The target is a quercetin dioxygenase-like cupin family protein from Alphaproteobacteria.

Target sequence: MTERRRVDPIAAAAGLAEMEFRELASFNEGGVGVFWSEAGGPSPWEMHPACEEMLQVLEGEIEVEILPEDGGPGEKTVVSEGEFIVIPRRCWHRQRLLKRTKELYLTPGSSEHSMEEDPRG

Starting minibinder sequence: GMTEEERELLEKSEKLLEEVEELAKKVGDPELERRLRAAKNMLKFFKELTAVPDGLPGAQNRRRAATNNLEYAYMTIAAVEKEIKRRQ

Modelled complex:
């Protein structure tokens, strides 16, 4: 457990270099952190086998692509400033920053990554 | 501490970064150069995270963050290299 219980994530992000991930707190078996970046992407594919993940847009806007576990077509969702998205466990996902974005994330303890066009195989 | 697998991937990533930075400079695309600067920062943070003694509070979170930074850095560098090669 971190020693901090109350955190201002926007202030925490203000001093970071681009793509510097800053751990803010532990939460269950994962953690809460922030980063910022200019527009760009897509990120590598990521999947969390055991737990859901939450991404919140503090400033900016992102597009999140989620691939269903059963092999169906992917779903792209735009998450605007102030909103968040919950990503189901075992679903491959990636994001594209549509403009400069500060993002808070609540991520589980383990993840898998892929550079494949379709990471499901 | 850093595992042997992490040390190997870090060394591979730093060597690849040096090569791809040269290629990206010749291409002159600011977005590619920006992505490589971000990857370099991620490698720096990986080293900082793994330098913290394992017995201090927050070790599990630092371990997760370290793995994330290292893997994202490598994949970012590789993606930029792939894009440059695709353009040629």
């Amino acid at each position: 457990m971190t020693e901090r219980r109350r955190v201002d994530p926007i202030a925490a992000a203000a001093g970071l270099a681009e793509m510097e991930f800053r751990e803010l707190a532990s939460f269950n078996e994962g953690g809460v952190g922030v980063f910022w970046s200019e527009a760009g992407g897509p990120s590598p594919w990521e999947m969390h086998p055991a737990c859901e993940e939450m991404l919140q847009v503090l400033e900016g806007e992102i597009e999140v692509e989620i691939l269903p576990e059963d092999g169906g077509p992917g779903e792209k969702t735009v998450v605007s400033e102030g909103e968040f998205i919950v990503i189901p466990r075992r679903c491959w996902h990636r994001q594209r920053l549509l403009k400069r974005t500060k993002e808070l994330y609540l991520t589980p303890g383990s993840s898998e990554h892929s550079m494949e066009e379709d990471p499901r195989g | 501490g850093m595992t042997e697998e992490e040390r190997e991937l870090l060394e591979k990533s730093e060597k690849l970064l040096e090569e791809v930075e040269e290629l990206a400079k010749k291409v002159g695309d600011p977005e590619l150069e920006r992505r490589l600067r971000a990857a370099k920062n991620m490698l720096k943070f990986f080293k900082e995270l793994t330098a913290v003694p394992d017995g201090l509070p927050g070790a599990q979170n630092r371990r997760r963050a370290a793995t994330n930074n290292l893997e994202y850095a490598y994949m970012t560098i590789a993606a930029v290299e792939k894009e440059i090669k695709r353009r040629q």

Every structure and binding effect here is a prediction model's presumably sensible guess, and none has been measured.

## Round 1: Positions 34 and 45

Q: What happens if the binder's Arg34 changes to Lys and Phe45 to Met? Both sit on helix 2. Arg34 forms a salt bridge with target Glu18, touches Glu38 and hydrogen-bonds to the Ala39 backbone, while Phe45 rests against target Glu20.

A: Predicted affinity is lower, and the variant has no reliable placement on the target. Lysine may be unable to reproduce arginine's network, though either edit could be responsible.

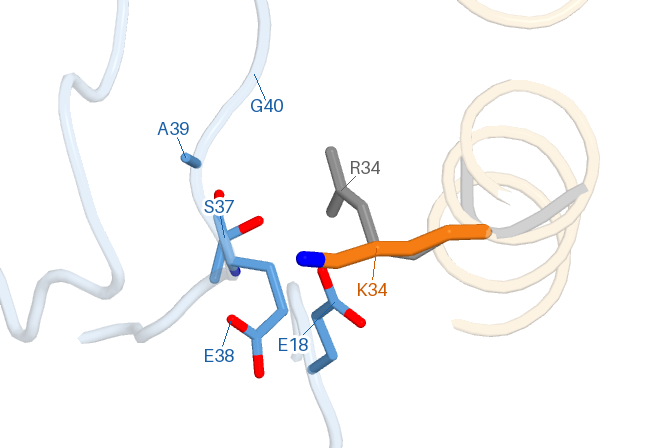
Arg34 to Lys, overlaid on the parent's pose, with the old side chain gray, the new one orange and target residues including Glu18, Glu38 and Ala39 blue. These views use one predicted model apiece and draw its polar contacts as dashes; the text follows the consensus of the predictions, so the two can differ.

## Round 2: Positions 71 and 72

Q: What about Glu71 to Arg and Tyr72 to Ile, on helix 3? Glu71 hydrogen-bonds to target His113. Tyr72 touches target Phe21 and hydrogen-bonds to Glu46.

A: Predicted binding is weaker, with no dependable complex to inspect. Reversing a charge and removing tyrosine's hydroxyl may sacrifice both hydrogen bonds.

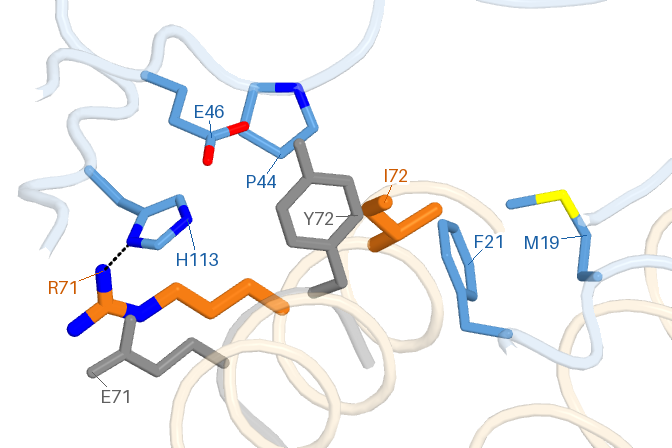
Glu71 to Arg and Tyr72 to Ile, with target Phe21, Glu46 and His113.

## Round 3: Positions 45 and 72

Q: How do Phe45 to Met and Tyr72 to Arg fare? The old rings meet target Glu20 and Phe21 respectively, and the tyrosine also bonds to target Glu46.

A: The modelled interface deteriorates, and the binder's position becomes uncertain. Losing two aromatic surfaces at once is a plausible cause.

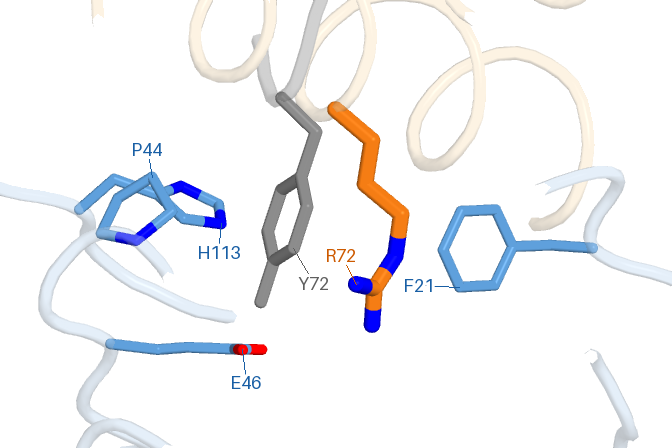
Tyr72 to Arg, with target Phe21, Pro44, Glu46 and His113.

## Round 4: Positions 38 and 64

Q: What follows from Ala38 to Tyr and Arg64 to Ser? Ala38, on helix 2, touches target Met19. Arg64, on helix 3, pairs with target Glu23 and lies against Gly30.

A: Predicted affinity is lower, and no convincing pose emerges. Serine cannot keep the salt bridge, and tyrosine may be awkward to accommodate.

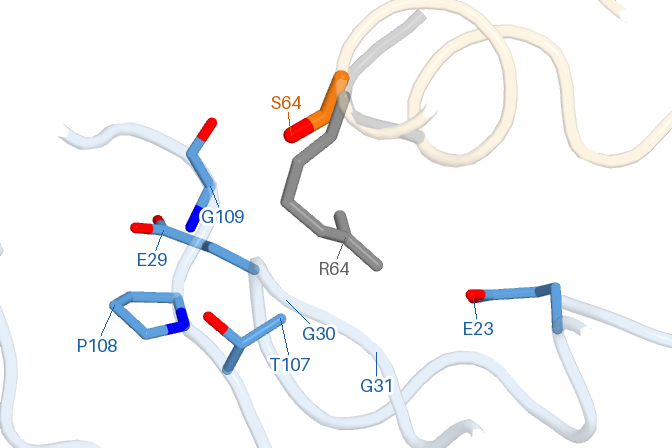
Arg64 to Ser, overlaid on the parent's pose near target Glu23 and Gly30.

## Round 5: Positions 38 and 71

Q: And Ala38 to Ile with Glu71 to Asn? The alanine touches target Met19, and the glutamate hydrogen-bonds to target His113.

A: Predicted binding is about the same, so the starting design remains the parent sequence. Ile38 reaches target Glu18 as well as Met19, while Asn71 only grazes His113. A small gain may offset a small loss.

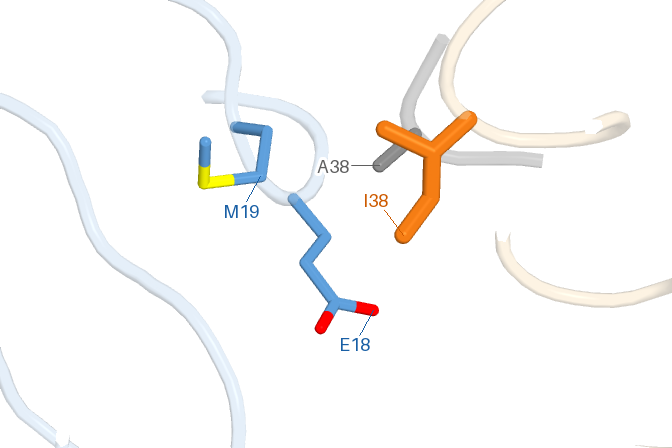
Ala38 to Ile, with target Glu18 and Met19.

## Round 6: Positions 60 and 71

Q: What do Gln60 to Pro and Glu71 to Met do? Gln60, on helix 3, has no steady partner, and Glu71 has its bond to target His113.

A: The modelled interface improves greatly, and both edits enter the parent sequence. Pro60 meets target Gly109, and Met71 lies across target Pro44, His113 and Met115, a largely nonpolar patch that plausibly suits methionine.

The whole binder also shifts. Its Phe45, Arg64 and Thr67 gain contacts with target Met19, Ser111 and His113 respectively, while its Ala38, Asn61 and Arg64 let go of target Met19, Ser26 and Glu23. The gain may owe more to this new seating than to either side chain's own contacts.

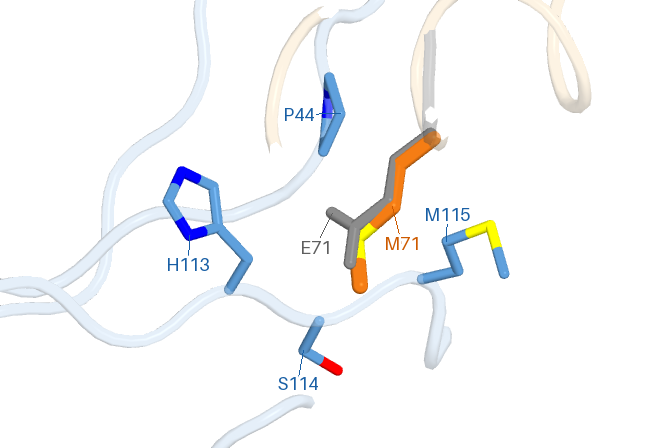
Glu71 to Met near target Pro44, His113 and Met115, with the old binder overlaid on the new pose.

## Round 7: Position 69

Q: Asn69, on helix 3, sits against target Phe21. What comes of Asn69 to Leu?

A: Predicted affinity is higher, and Leu69 joins the parent sequence. It touches both Met19 and Phe21 on the target, greasy neighbours that probably prefer a hydrocarbon of this reach to a polar amide. Nearby, binder Ala65 gains contact with target Phe21 and binder Asn68 bonds to target Glu46, although binder Ala38 leaves target Glu18.

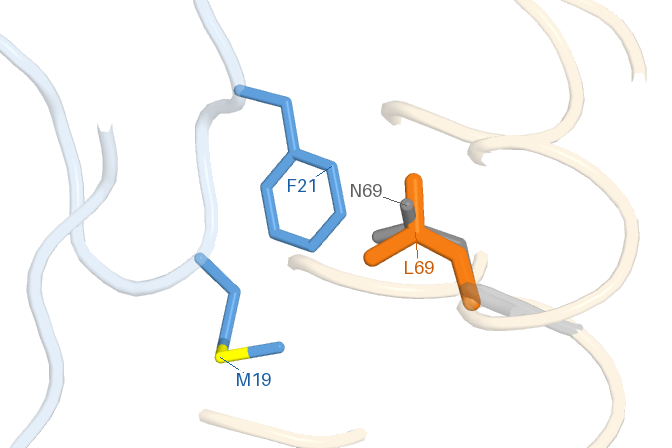
Asn69 to Leu, with target Met19 and Phe21.

## Round 8: Positions 42 and 68

Q: How about Met42 to Phe and Asn68 to Gln? Met42, on helix 2, touches target Met19, and Asn68 hydrogen-bonds to target Glu46.

A: Predicted binding is much weaker. Yet both contacts survive, and Gln68 adds target Pro44 and His113. Binder Asn41 loses a hydrogen bond to the target's Glu18 backbone, but the contacts do not readily explain so large a drop.

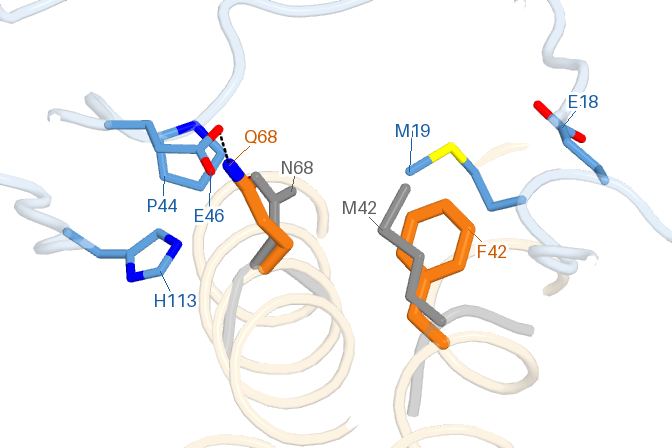
Met42 to Phe and Asn68 to Gln, with target Met19, Pro44, Glu46 and His113.

## Round 9: Position 34

Q: What does Arg34 to Ala do alone? The arginine still engages target Glu18, Glu38 and Ala39.

A: Predicted affinity is far lower, and the binder cannot be placed with confidence. This single edit shows that Arg34 matters, probably because its charged tip supplies both a salt bridge and a backbone hydrogen bond.

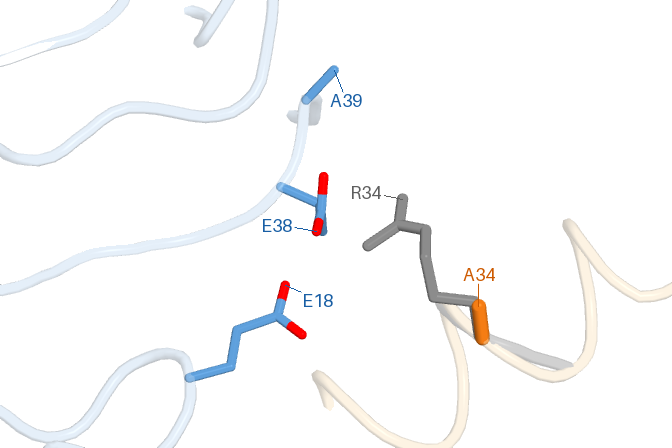
Arg34 to Ala, overlaid on the parent's pose near target Glu18, Glu38 and Ala39.

## Round 10: Positions 9 and 34

Q: What about Leu9 to Val with Arg34 to Lys? Leu9, on helix 1, just brushes target Met115, while Arg34 holds target Glu18, Glu38 and Ala39.

A: The modelled interface deteriorates sharply, leaving no trustworthy pose. Positive charge alone may not replace arginine's reach and hydrogen bonding, though valine could also disturb helix 1.

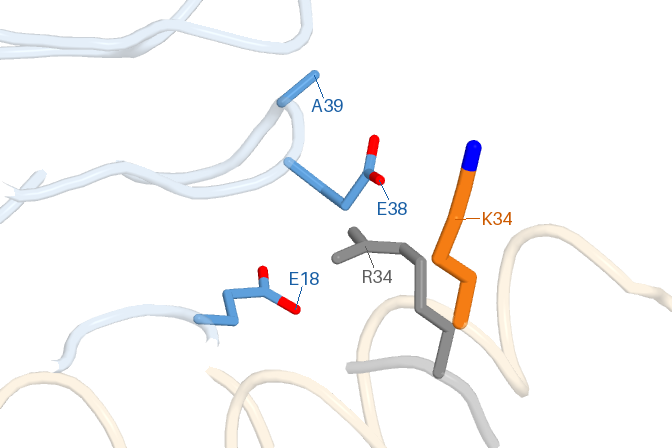
Arg34 to Lys, with target Glu18, Glu38 and Ala39.

## Round 11: Positions 69 and 71

Q: How do Leu69 to Val and Met71 to Arg play out? Leu69 touches target Met19 and Phe21, and Met71 covers target Pro44, His113 and Met115.

A: Predicted binding is far weaker, and the docking is uncertain. Valine may be too short to span its two partners, and arginine may suit the other patch poorly.

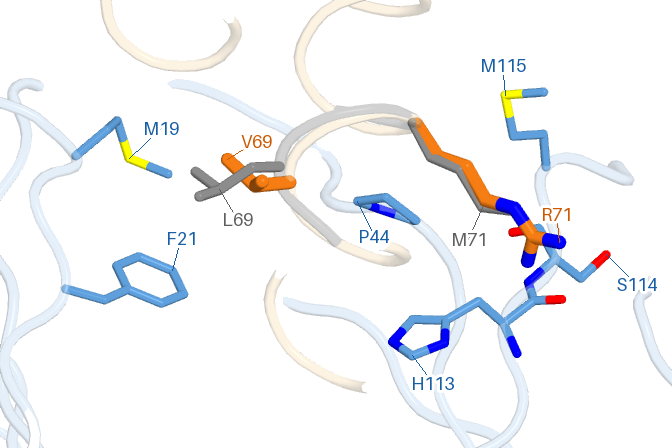
Leu69 to Val and Met71 to Arg, overlaid on the parent's pose near target Met19, Phe21, Pro44 and His113.

## Round 12: Positions 60 and 69

Q: What results from Pro60 to Gln and Leu69 to Ala? The proline meets target Gly109, and the leucine spans target Met19 and Phe21.

A: Predicted affinity is much lower, without a reliable structure. Alanine probably leaves a gap in the nonpolar packing, although this pairing cannot separate the two edits.

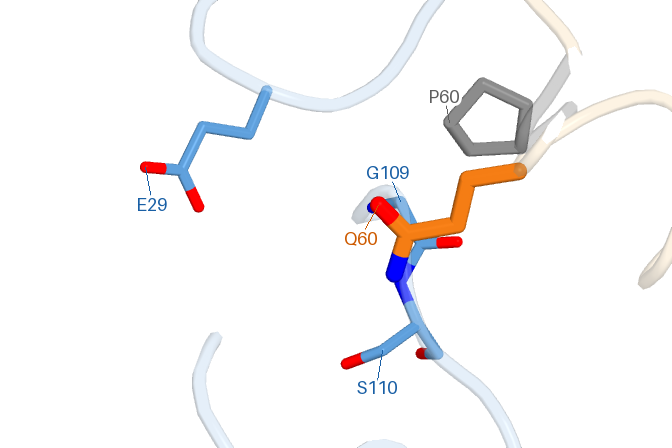
Pro60 to Gln, overlaid on the parent's pose near target Glu29, Gly109 and Ser110.

## Round 13: Positions 9 and 34

Q: And Leu9 to Pro with Arg34 to Thr? Leu9 skims target Met115, and Arg34 contacts target Glu18, Glu38 and Ala39.

A: The modelled interface deteriorates badly, and no clear binding mode remains. Threonine cannot form the salt bridge, and proline may break helix 1.

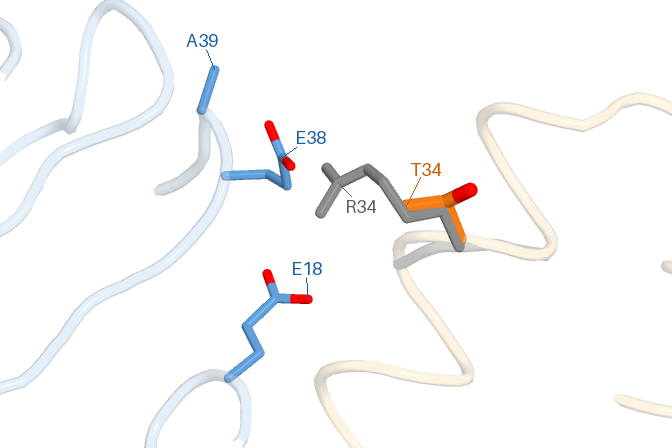
Arg34 to Thr, overlaid on the parent's pose near target Glu18, Glu38 and Ala39.

## Round 14: Positions 67 and 68

Q: What happens with Thr67 to Val and Asn68 to Trp, on helix 3? Thr67 touches target His113, and Asn68 hydrogen-bonds to target Glu46.

A: Predicted binding is stronger, and the parent sequence takes both edits. Val67 keeps the His113 contact. Trp68 gives up the hydrogen bond but spreads over target Met19, Phe21, Ser43, Pro44 and His113, while binder Tyr72 leaves target Pro42. The broad indole ring plausibly helps by linking two nonpolar patches, though valine may contribute too.

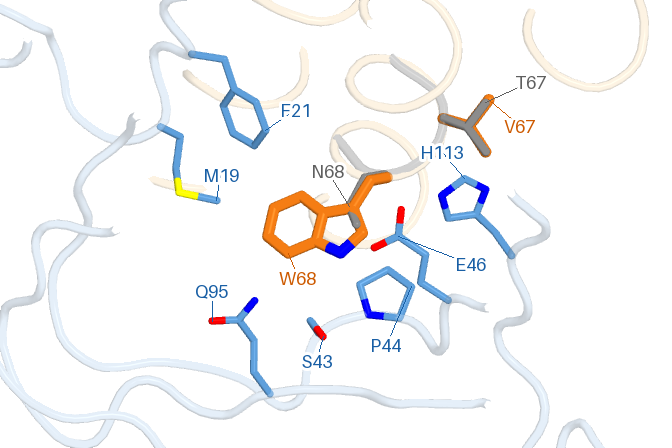
Thr67 to Val and Asn68 to Trp, with target Met19, Phe21, Pro44, Glu46 and His113.

## Round 15: Positions 45 and 75

Q: How do Phe45 to Lys and Met75 to Ile fare? Phe45 now lies along target Ala17, Met19 and Glu20. Met75, on helix 3, touches target Ser43, Pro44 and Met115.

A: Predicted affinity is far lower. Lys45 merely grazes target Phe21, Ile75 loses Ser43, and binder Asn61, Arg64 and Ala65 each shed a contact. Removing a flat ring and a long, flexible side chain appears to loosen packing across both helices.

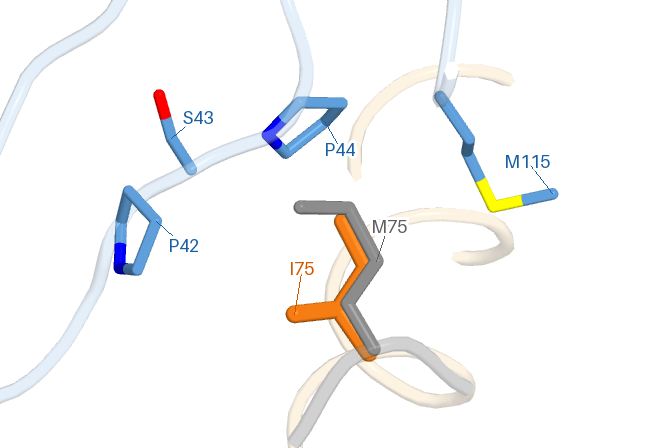
Met75 to Ile, with target Ser43, Pro44 and Met115.

## Round 16: Positions 64 and 72

Q: What about Arg64 to His and Tyr72 to Leu? Arg64 now forms a salt bridge with target Glu46 and touches Tyr105, Thr107 and Ser111. Tyr72 contacts target Met19, Ser43 and Pro44 and bonds to the Gly41 backbone.

A: The modelled interface deteriorates. His64 hydrogen-bonds to target Glu46, Ser111 and His113, but Leu72 retains only Pro44. The new bonds apparently do not make up for what the larger side chains provided.

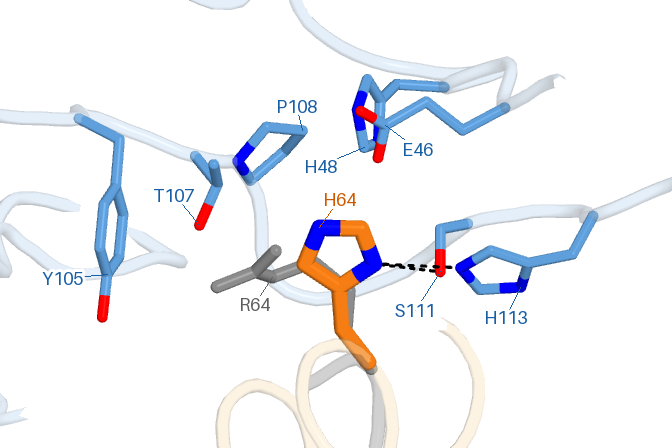
Arg64 to His, with target Glu46, Thr107, Ser111 and His113.

## Round 17: Positions 60 and 71

Q: Pro60 to Gln and Met71 to Glu restore two starting residues. Pro60 touches target Gly109, and Met71 covers target Pro44 and His113 through Met115. What is the effect?

A: Predicted affinity is essentially unchanged, and the parent sequence stays. Gln60 reaches Gly109 and Glu71 lies against Pro44, His113 and Met115, though binder Arg64 loses its salt bridge. Perhaps the edits adopted since round 6 now hold the pose, making this pair less important.

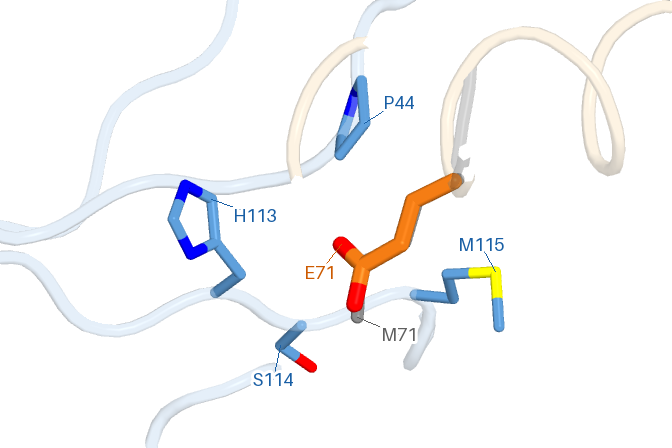
Met71 to Glu, with target Pro44, His113, Ser114 and Met115.

## Round 18: Position 69

Q: What does Leu69 to Ile do, where leucine touches target Met19 and Phe21?

A: Predicted binding is weaker. Ile69 keeps only Phe21, and binder Phe45 trades target Ala17, Met19 and Glu20 for Phe21. Leucine and isoleucine are isomers, so shape is the likely cause: branching next to the backbone seems to fit less well.

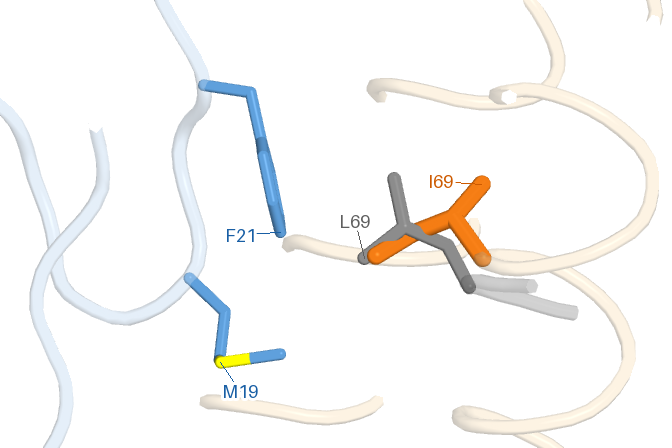
Leu69 to Ile, with target Met19 and Phe21.

## Round 19: Positions 60 and 65

Q: What comes of Pro60 to Arg and Ala65 to Gln? The old residues touch target Gly109 and Phe21 respectively.

A: Predicted binding holds about level, and neither edit is kept. Both contacts persist, and Gln65 adds a hydrogen bond to target Tyr105. Binder Arg64 meanwhile loses target Glu46 and Tyr105, which may cancel the gain.

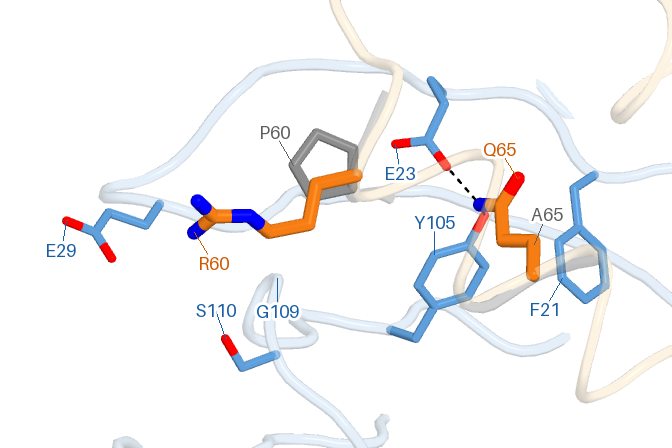
Pro60 to Arg and Ala65 to Gln, with target Phe21, Tyr105 and Gly109.

## The best design

The best design comes from round 14 and carries Gln60 to Pro, Thr67 to Val, Asn68 to Trp, Asn69 to Leu and Glu71 to Met. Its interface is confidently modelled, and its predicted affinity is far higher than the starting design's.

Final sequence: GMTEEERELLEKSEKLLEEVEELAKKVGDPELERRLRAAKNMLKFFKELTAVPDGLPGAPNRRRAAVWLLMYAYMTIAAVEKEIKRRQ

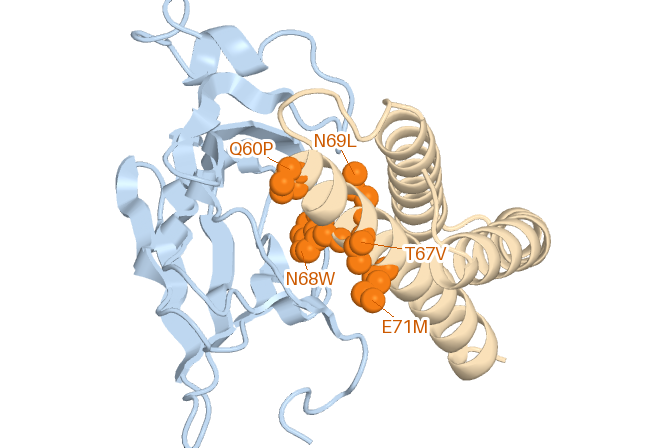
The final complex, with the target pale blue, the binder pale orange and side chains that differ from the start as orange spheres.

## What this target wants

The predictions favor a binder whose helix 3 covers two largely nonpolar target patches, one at Met19 and Phe21 and another at Pro44, His113 and Met115. Leucine at binder position 69 fits the first better than asparagine or isoleucine does. Methionines at 71 and 75 cover the second, and the large aromatic rings of Trp68 and Tyr72 span both. From helix 2, Met42 and Phe45 add packing around target Met19. Apart from Leu69, the support for these choices comes from paired edits.

Among polar contacts, the predictions most clearly favor arginine at binder position 34, facing target Glu18 and the Ala39 backbone. The salt bridge from binder Arg64 to target Glu46 appears more dispensable, and positions 60, 65 and 71 accept some polar replacements once the central packing is established.

The predictions argue against replacing Arg34 or putting a short or beta-branched side chain at 69. Every variant that removes the ring at 45 or 72, or puts arginine at 71, also has weaker predicted binding, though always alongside a second edit.